The target is the stage 0 sporulation protein A homolog from Heliobacterium, possibly a single domain of it.

Target sequence: MPKKVLIVDNSQFMRLLLKKMLIGTEYVVHEASSGSEAIYLWKSIQPDIATVDISMPEMDGFETIKAIKVLYPGAKIIVCSARNHESTVDDALRAGAVDYLVKPITKEKLLSMLKKIL

Starting nanobody, numbered sequentially rather than by an antibody scheme: QVQLVESGGGSVQAGGSLRLSCAASGSTFRLIGMGWFRQAPGKEREGVAALNADEASEYYANSVKGRFTVSLDNAKNTVYLQMNSLKPEDTALYYCAAVVLRRDLDPPGGFYLYWGQGTQVTVSA

This is the structural model for those sequences.
Amino acid sequence: MPKKVLIVDNSQFMRLLLKKMLIGTEYVVHEASSGSEAIYLWKSIQPDIATVDISMPEMDGFETIKAIKVLYPGAKIIVCSARNHESTVDDALRAGAVDYLVKPITKEKLLSMLKKIL
Amino acid sequence: QVQLVESGGGSVQAGGSLRLSCAASGSTFRLIGMGWFRQAPGKEREGVAALNADEASEYYANSVKGRFTVSLDNAKNTVYLQMNSLKPEDTALYYCAAVVLRRDLDPPGGFYLYWGQGTQVTVSA
Repeated sequence: MPKKVLIVDNSQFMRLLLKKMLIGTEYVVHEASSGSEAIYLWKSIQPDIATVDISMPEMDGFETIKAIKVLYPGAKIIVCSARNHESTVDDALRAGAVDYLVKPITKEKLLSMLKKIL
Repeated sequence: QVQLVESGGGSVQAGGSLRLSCAASGSTFRLIGMGWFRQAPGKEREGVAALNADEASEYYANSVKGRFTVSLDNAKNTVYLQMNSLKPEDTALYYCAAVVLRRDLDPPGGFYLYWGQGTQVTVSA
């Protein structure tokens, strides 16, 4: 069965960019524009992996990750961030993320990460 | 403001049973789901069991499958963890966590995460 990827980012431009990187791959892409939408849609989508931006204004990405991990402890989540400080990496892992990508994200980095985790 | 209060912890011999409860109270909210976590001395906190009220589905860590059962009483906003066939390695501080819908915030339908203070479970050989 094809693997489902949920892209969680409040920027339509960023969601489109990541979606385009996955065109022609084995992945089925879904989108959420907020942490709240991601949590709401998680039941119906049941994604195999999600990318979560940590700077969303309504619910920060760390709180989104923590909430998803409470509801779906087996969820696989990659954090996307403009910052690569050690404290940001540690915070992502403590929130329950499996890995971390620093923007700008390249197609090669995204695909390599998905293959490693899935 | 939502508060989670765990209860039901205690000491028991191996093979015994305990039932934990976690009651959510506070201002206007709707419980979306709850999970149970535990932390043994010197170890990281780990997820044990979870229940999503909207899916009516249950999740269990491999180490507790077949022994632990999670359930939810929606009328009381209380989740339970029935722990049977307890082993010494189940000894830990058990926490509940809840994802709730807060109607008193803008925008409506925001999701919020709360943690309880924990209840101790001790299983002697």

All structures here are computed, and every effect on binding is inferred from those models rather than measured.

What happens with E55→L in CDR2 plus F111→Y and Y112→G in CDR3? Binding is predicted to improve, and this variant becomes the reference. L55 gives up the glutamate's hydrogen bond to target Y72 but still lies against that ring. Y111 keeps the phenylalanine's contacts with target S36 and I39, adding Y40 and a backbone hydrogen bond to S36. Position 112, previously unengaged, grazes target M59. Binder P107 and P108 also join the interface, suggesting a better seated CDR3, though no single substitution can be credited.

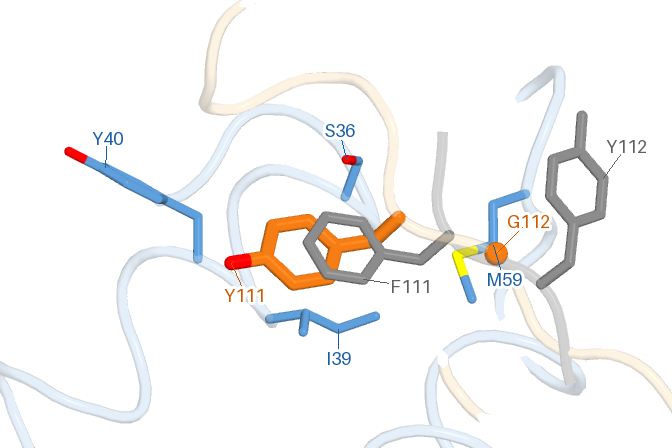
F111→Y and Y112→G near target S36, I39, Y40 and M59, with old side chains gray, new ones orange and target residues blue. Only one of the repeated predictions is pictured each time, with dashes for its possible hydrogen bonds; the text goes by what most predictions agree on, which may be fewer bonds.

How do A97→G, P107→N and G109→S, all in CDR3, fare? Predicted affinity decreases, so the reference stays. Positions 97 and 109 remain marginal, but N107 loses the proline's contact with target Y40, and binder Y111 loses its hydrogen bond to target S36. Proline's rigid ring may help hold this loop in shape.

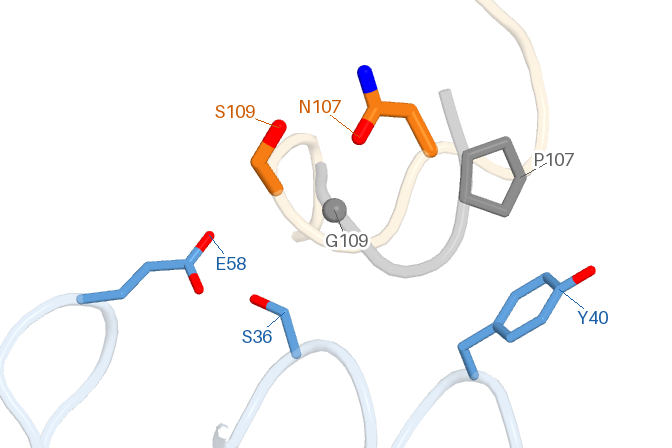
G109→S and P107→N with target S36, Y40 and E58.

What about G110→F with L113→N in CDR3? The modelled interaction gets much weaker, and no reliable complex emerges. In the reference, G110 makes a backbone hydrogen bond to target S36, while L113 rests on target K66 and A67. A bulky ring could distort the loop, or a polar amide could be a poor replacement for leucine's hydrocarbon.

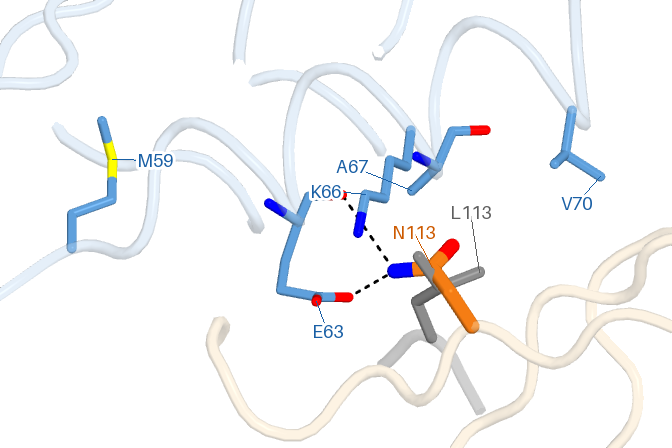
L113→N among target M59, E63, K66, A67 and V70.

What follows from G110→S, Y111→H and L113→P? This combination is predicted to impair binding severely, leaving the nanobody's placement uncertain. It alters the CDR3 stretch that contacts target S36, I39, Y40, K66 and A67. Proline restricts the backbone and histidine offers a smaller ring, but their effects cannot be separated.

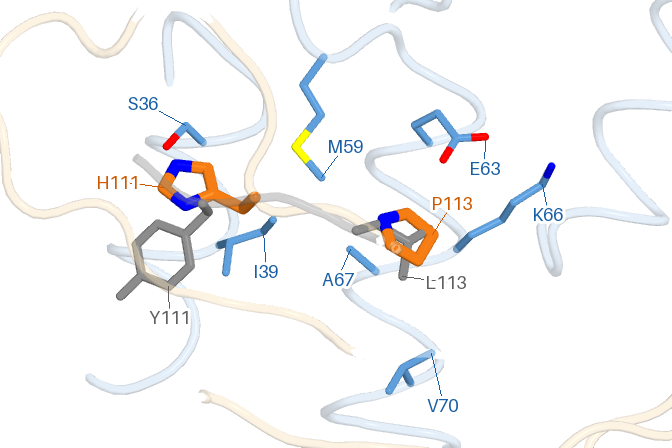
Y111→H and L113→P, laid onto the reference pose, with target S36, I39, K66 and A67.

How does G35→E in CDR1 combine with Y111→L? Predicted affinity decreases sharply, with no dependable binding arrangement. G35 sits at the edge of target V70, where a carboxylate may be both too large and too polar. Leucine also removes the aromatic ring that covers target I39 and Y40.

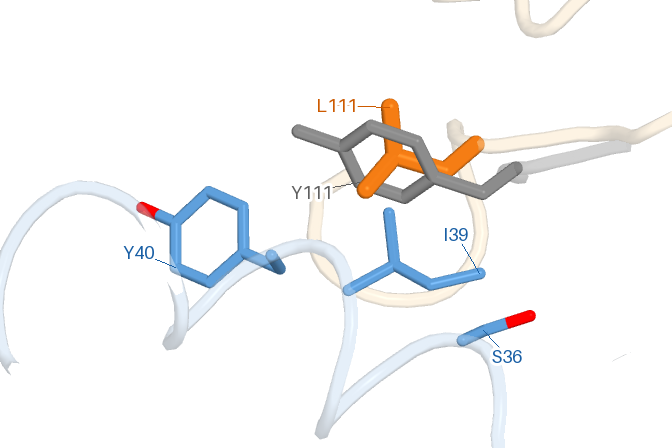
Y111→L beside target S36, I39 and Y40.

What do G35→M, N52→I and V99→N do, one in each CDR? The modelled interaction gets far weaker, and the pose becomes unreliable. Isoleucine cannot reproduce the N52 side chain's hydrogen bonding, which in the reference reaches the backbone of target L71. Asparagine brings polarity to V99's hydrophobic site on target A67, V70 and L71, and methionine may crowd V70. Any of these could contribute.

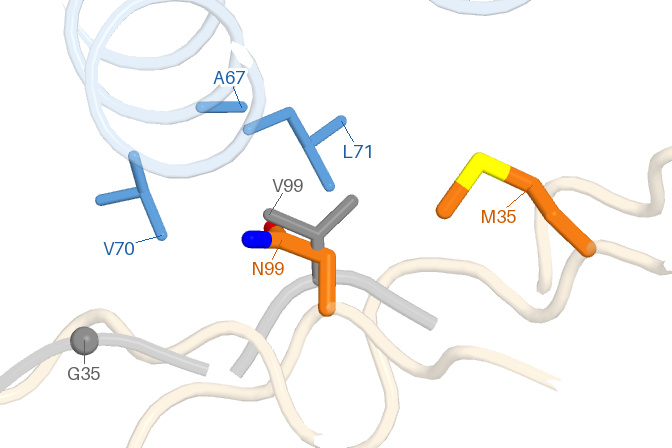
V99→N and G35→M near target A67, V70 and L71.

What is the effect of D54→E alone in CDR2? It is predicted to improve binding and is carried forward. Either acid only brushes target K43, although binder L55 now leans on that lysine too. The longer side chain may shift the loop favorably, but the contacts explain little.

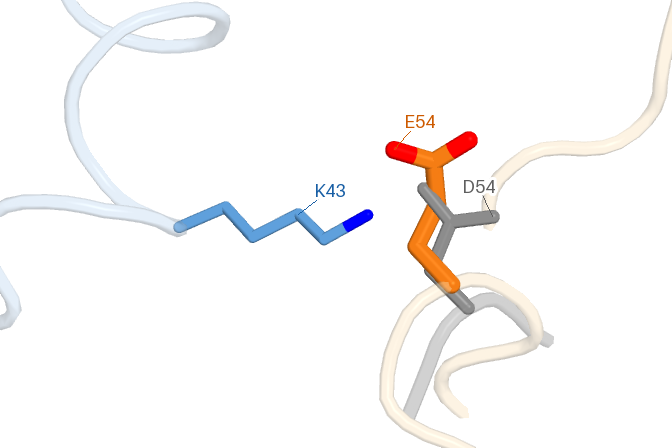
D54→E next to target K43.

What if N52→H and L55→N in CDR2 accompany Y111→R? A large decrease in affinity is predicted, and the models find no convincing pose. The substitutions disturb the hydrogen bond to target L71, the leucine against target K43 and Y72, and the ring on target I39 and Y40. Polar or charged groups plausibly suit the latter two sites poorly.

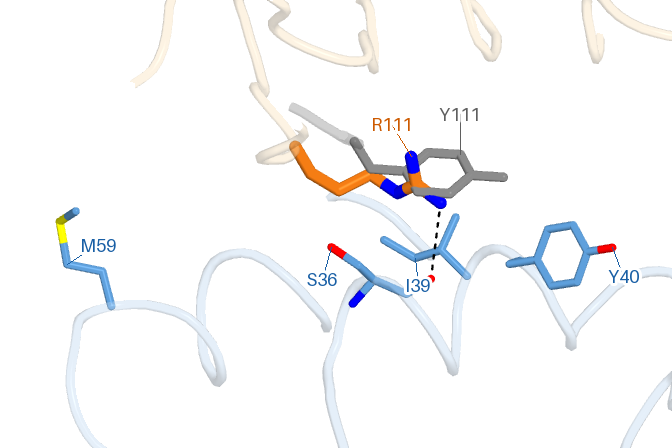
Y111→R with target S36, I39, Y40 and M59.

How do M34→N in CDR1, E54→Q and G110→Q perform? Predicted affinity is essentially unchanged, and the reference is retained. Q54 makes fuller contact with target K43, while positions 34 and 110 still only skim target V70 and S36. Binder P108 and L113 lose contacts with target Y40 and E63, respectively, so gains and losses may cancel.

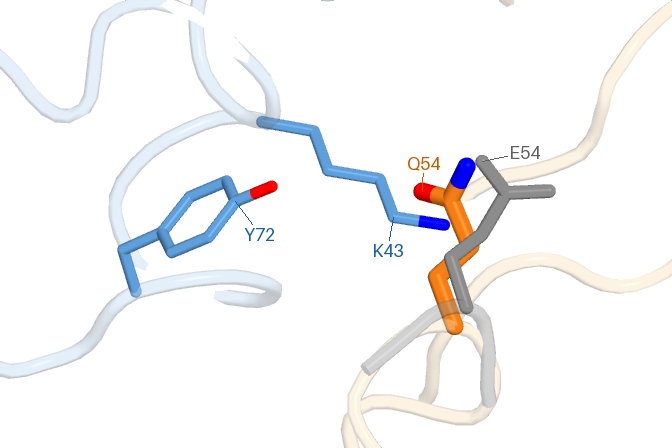
E54→Q near target K43 and Y72.

What comes of M34→V with E54→D? The modelled interaction gets stronger, making this the new reference. Position 34 remains at the fringe of target V70, and position 54 at that of K43. Because aspartate merely undoes an earlier favorable substitution, valine is the likelier cause, perhaps through packing within the nanobody. The contacts show no reason.

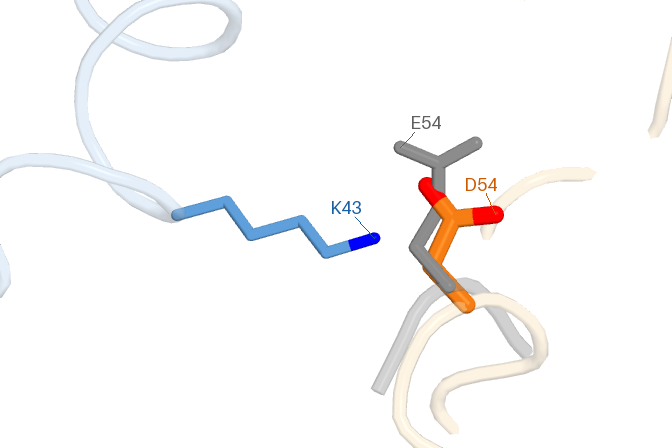
E54→D beside target K43.

How does N52→R fare by itself? Predicted affinity decreases steeply. Arginine preserves the hydrogen bond to target L71's backbone and reaches Y72, but binder L55 loses contact with that tyrosine, and framework E44 loses its salt bridge to target R94. The long side chain may push the partners out of alignment.

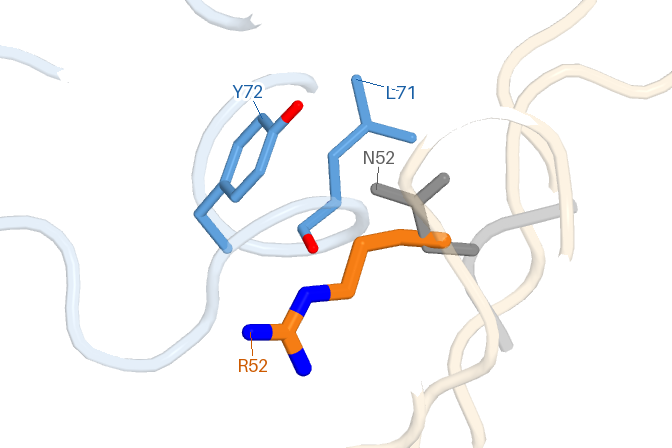
N52→R against target L71 and Y72.

What about G33→S in CDR1 with L113→V? Binding is predicted to be greatly impaired, with no trustworthy pose. G33 lies close to target V70 and L71, possibly leaving little room for a side chain. Valine is hydrophobic but shorter than leucine, and may fail to reach target K66 and A67.

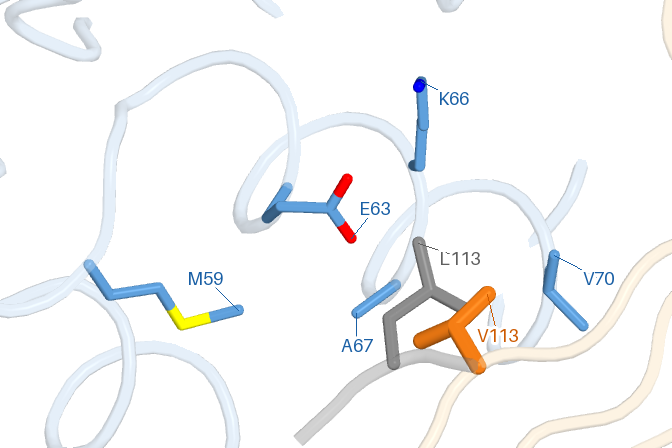
L113→V among target M59, E63, K66, A67 and V70.

What does N52→L do? The modelled interaction gets weaker, and asparagine stays. Leucine touches target L71 and Y72 but forfeits the backbone hydrogen bond. As with arginine, binder L55 loses Y72, suggesting that this site needs a compact side chain as well as a hydrogen bond donor.

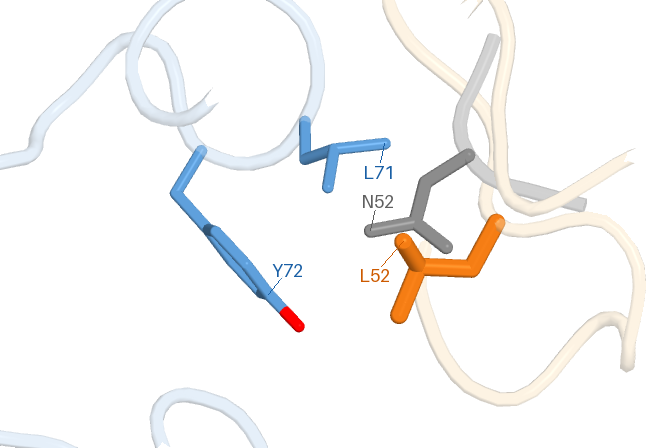
N52→L against target L71 and Y72.

What is the result of G110→E? Predicted affinity holds about level, so the reference stands. Binder residues 110 and 108 lose their backbone hydrogen bonds to target S36, while P108 settles against that serine and binder D54 against target K43. Glycine therefore appears replaceable here.

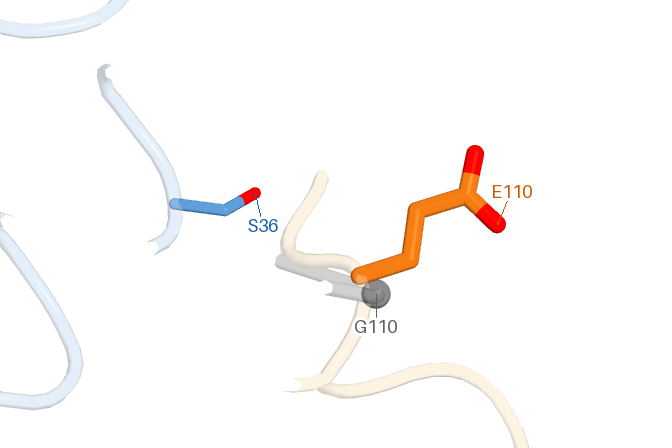
G110→E near target S36.

What happens with I32→E in CDR1, A56→R in CDR2 and D104→Y in CDR3? Predicted affinity increases, and all three are kept. Position 32 trades hydrophobic contact with target L71 for a salt bridge to K43, despite binder R30 now approaching the same positive charge. Binder P108 gains a backbone hydrogen bond with target E37. Positions 56 and 104 make no consistent contact before or after, so the salt bridge is a plausible explanation, though it is not tested alone.

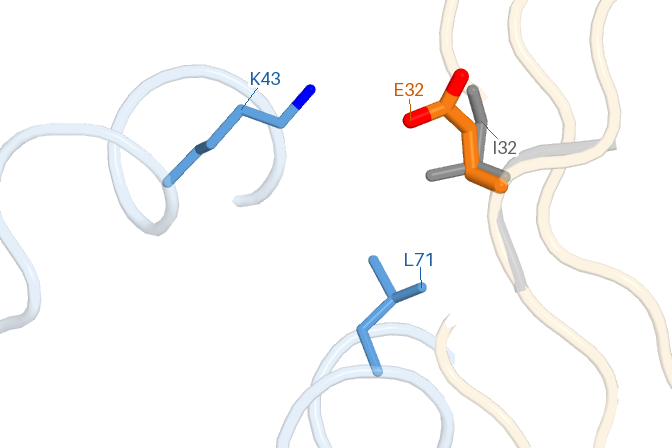
I32→E with target K43 and L71.

How do L55→S, P108→G and Y111→H turn out? They are predicted to impair binding heavily and are not kept. S55 lets go of target Y72. G108 loses the proline's contact with target Y40 and its backbone hydrogen bonds to S36 and E37, and binder E32 loses its salt bridge. H111 retains the tyrosine's contacts, which points toward the smaller residues at 55 and 108.

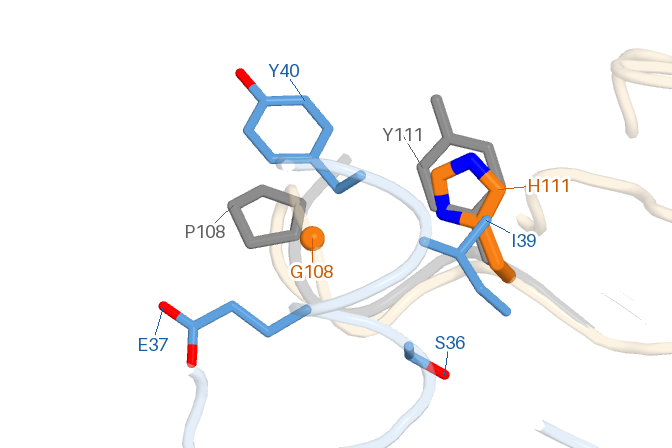
Y111→H and P108→G with target S36, E37, I39 and Y40.

The best design overall carries I32→E, M34→V, E55→L, A56→R, D104→Y, F111→Y and Y112→G. Its modelled interface is confident, and its predicted binding is far better than the start's.

Final sequence: QVQLVESGGGSVQAGGSLRLSCAASGSTFRLEGVGWFRQAPGKEREGVAALNADLRSEYYANSVKGRFTVSLDNAKNTVYLQMNSLKPEDTALYYCAAVVLRRYLDPPGGYGLYWGQGTQVTVSA

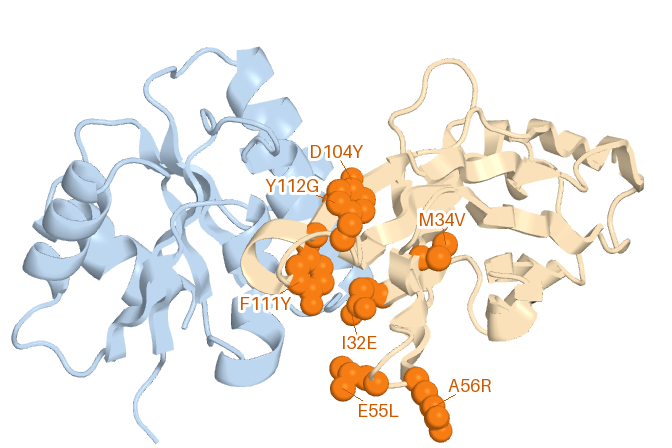
The final complex, with the target pale blue, the nanobody pale orange and side chains that differ from the start as orange spheres.

For this target, the predictions favor hydrophobic contact along two helices and a neighboring loop, supported by polar anchors. Binder F37, A50 and V99 cover target V70, with V99 also reaching A67 and L71, and binder L113 rests on target E63 and A67. In CDR3, prolines at 107 and 108 and an aromatic residue at 111 suit target Y40, while backbone hydrogen bonds engage S36 and E37. Binder L55 and Y59 meet target Y72 and P73, and a compact asparagine at 52 bonds to the target L71 backbone. Acids at binder 32 and 54 pair with target K43, and one at 44 with target R94.

The predictions argue most directly against arginine or leucine at binder position 52. They also discourage enlarging binder G33 or G35, removing the CDR3 prolines, or replacing L55, V99 or L113 with polar or smaller residues, although that evidence comes only from combined substitutions.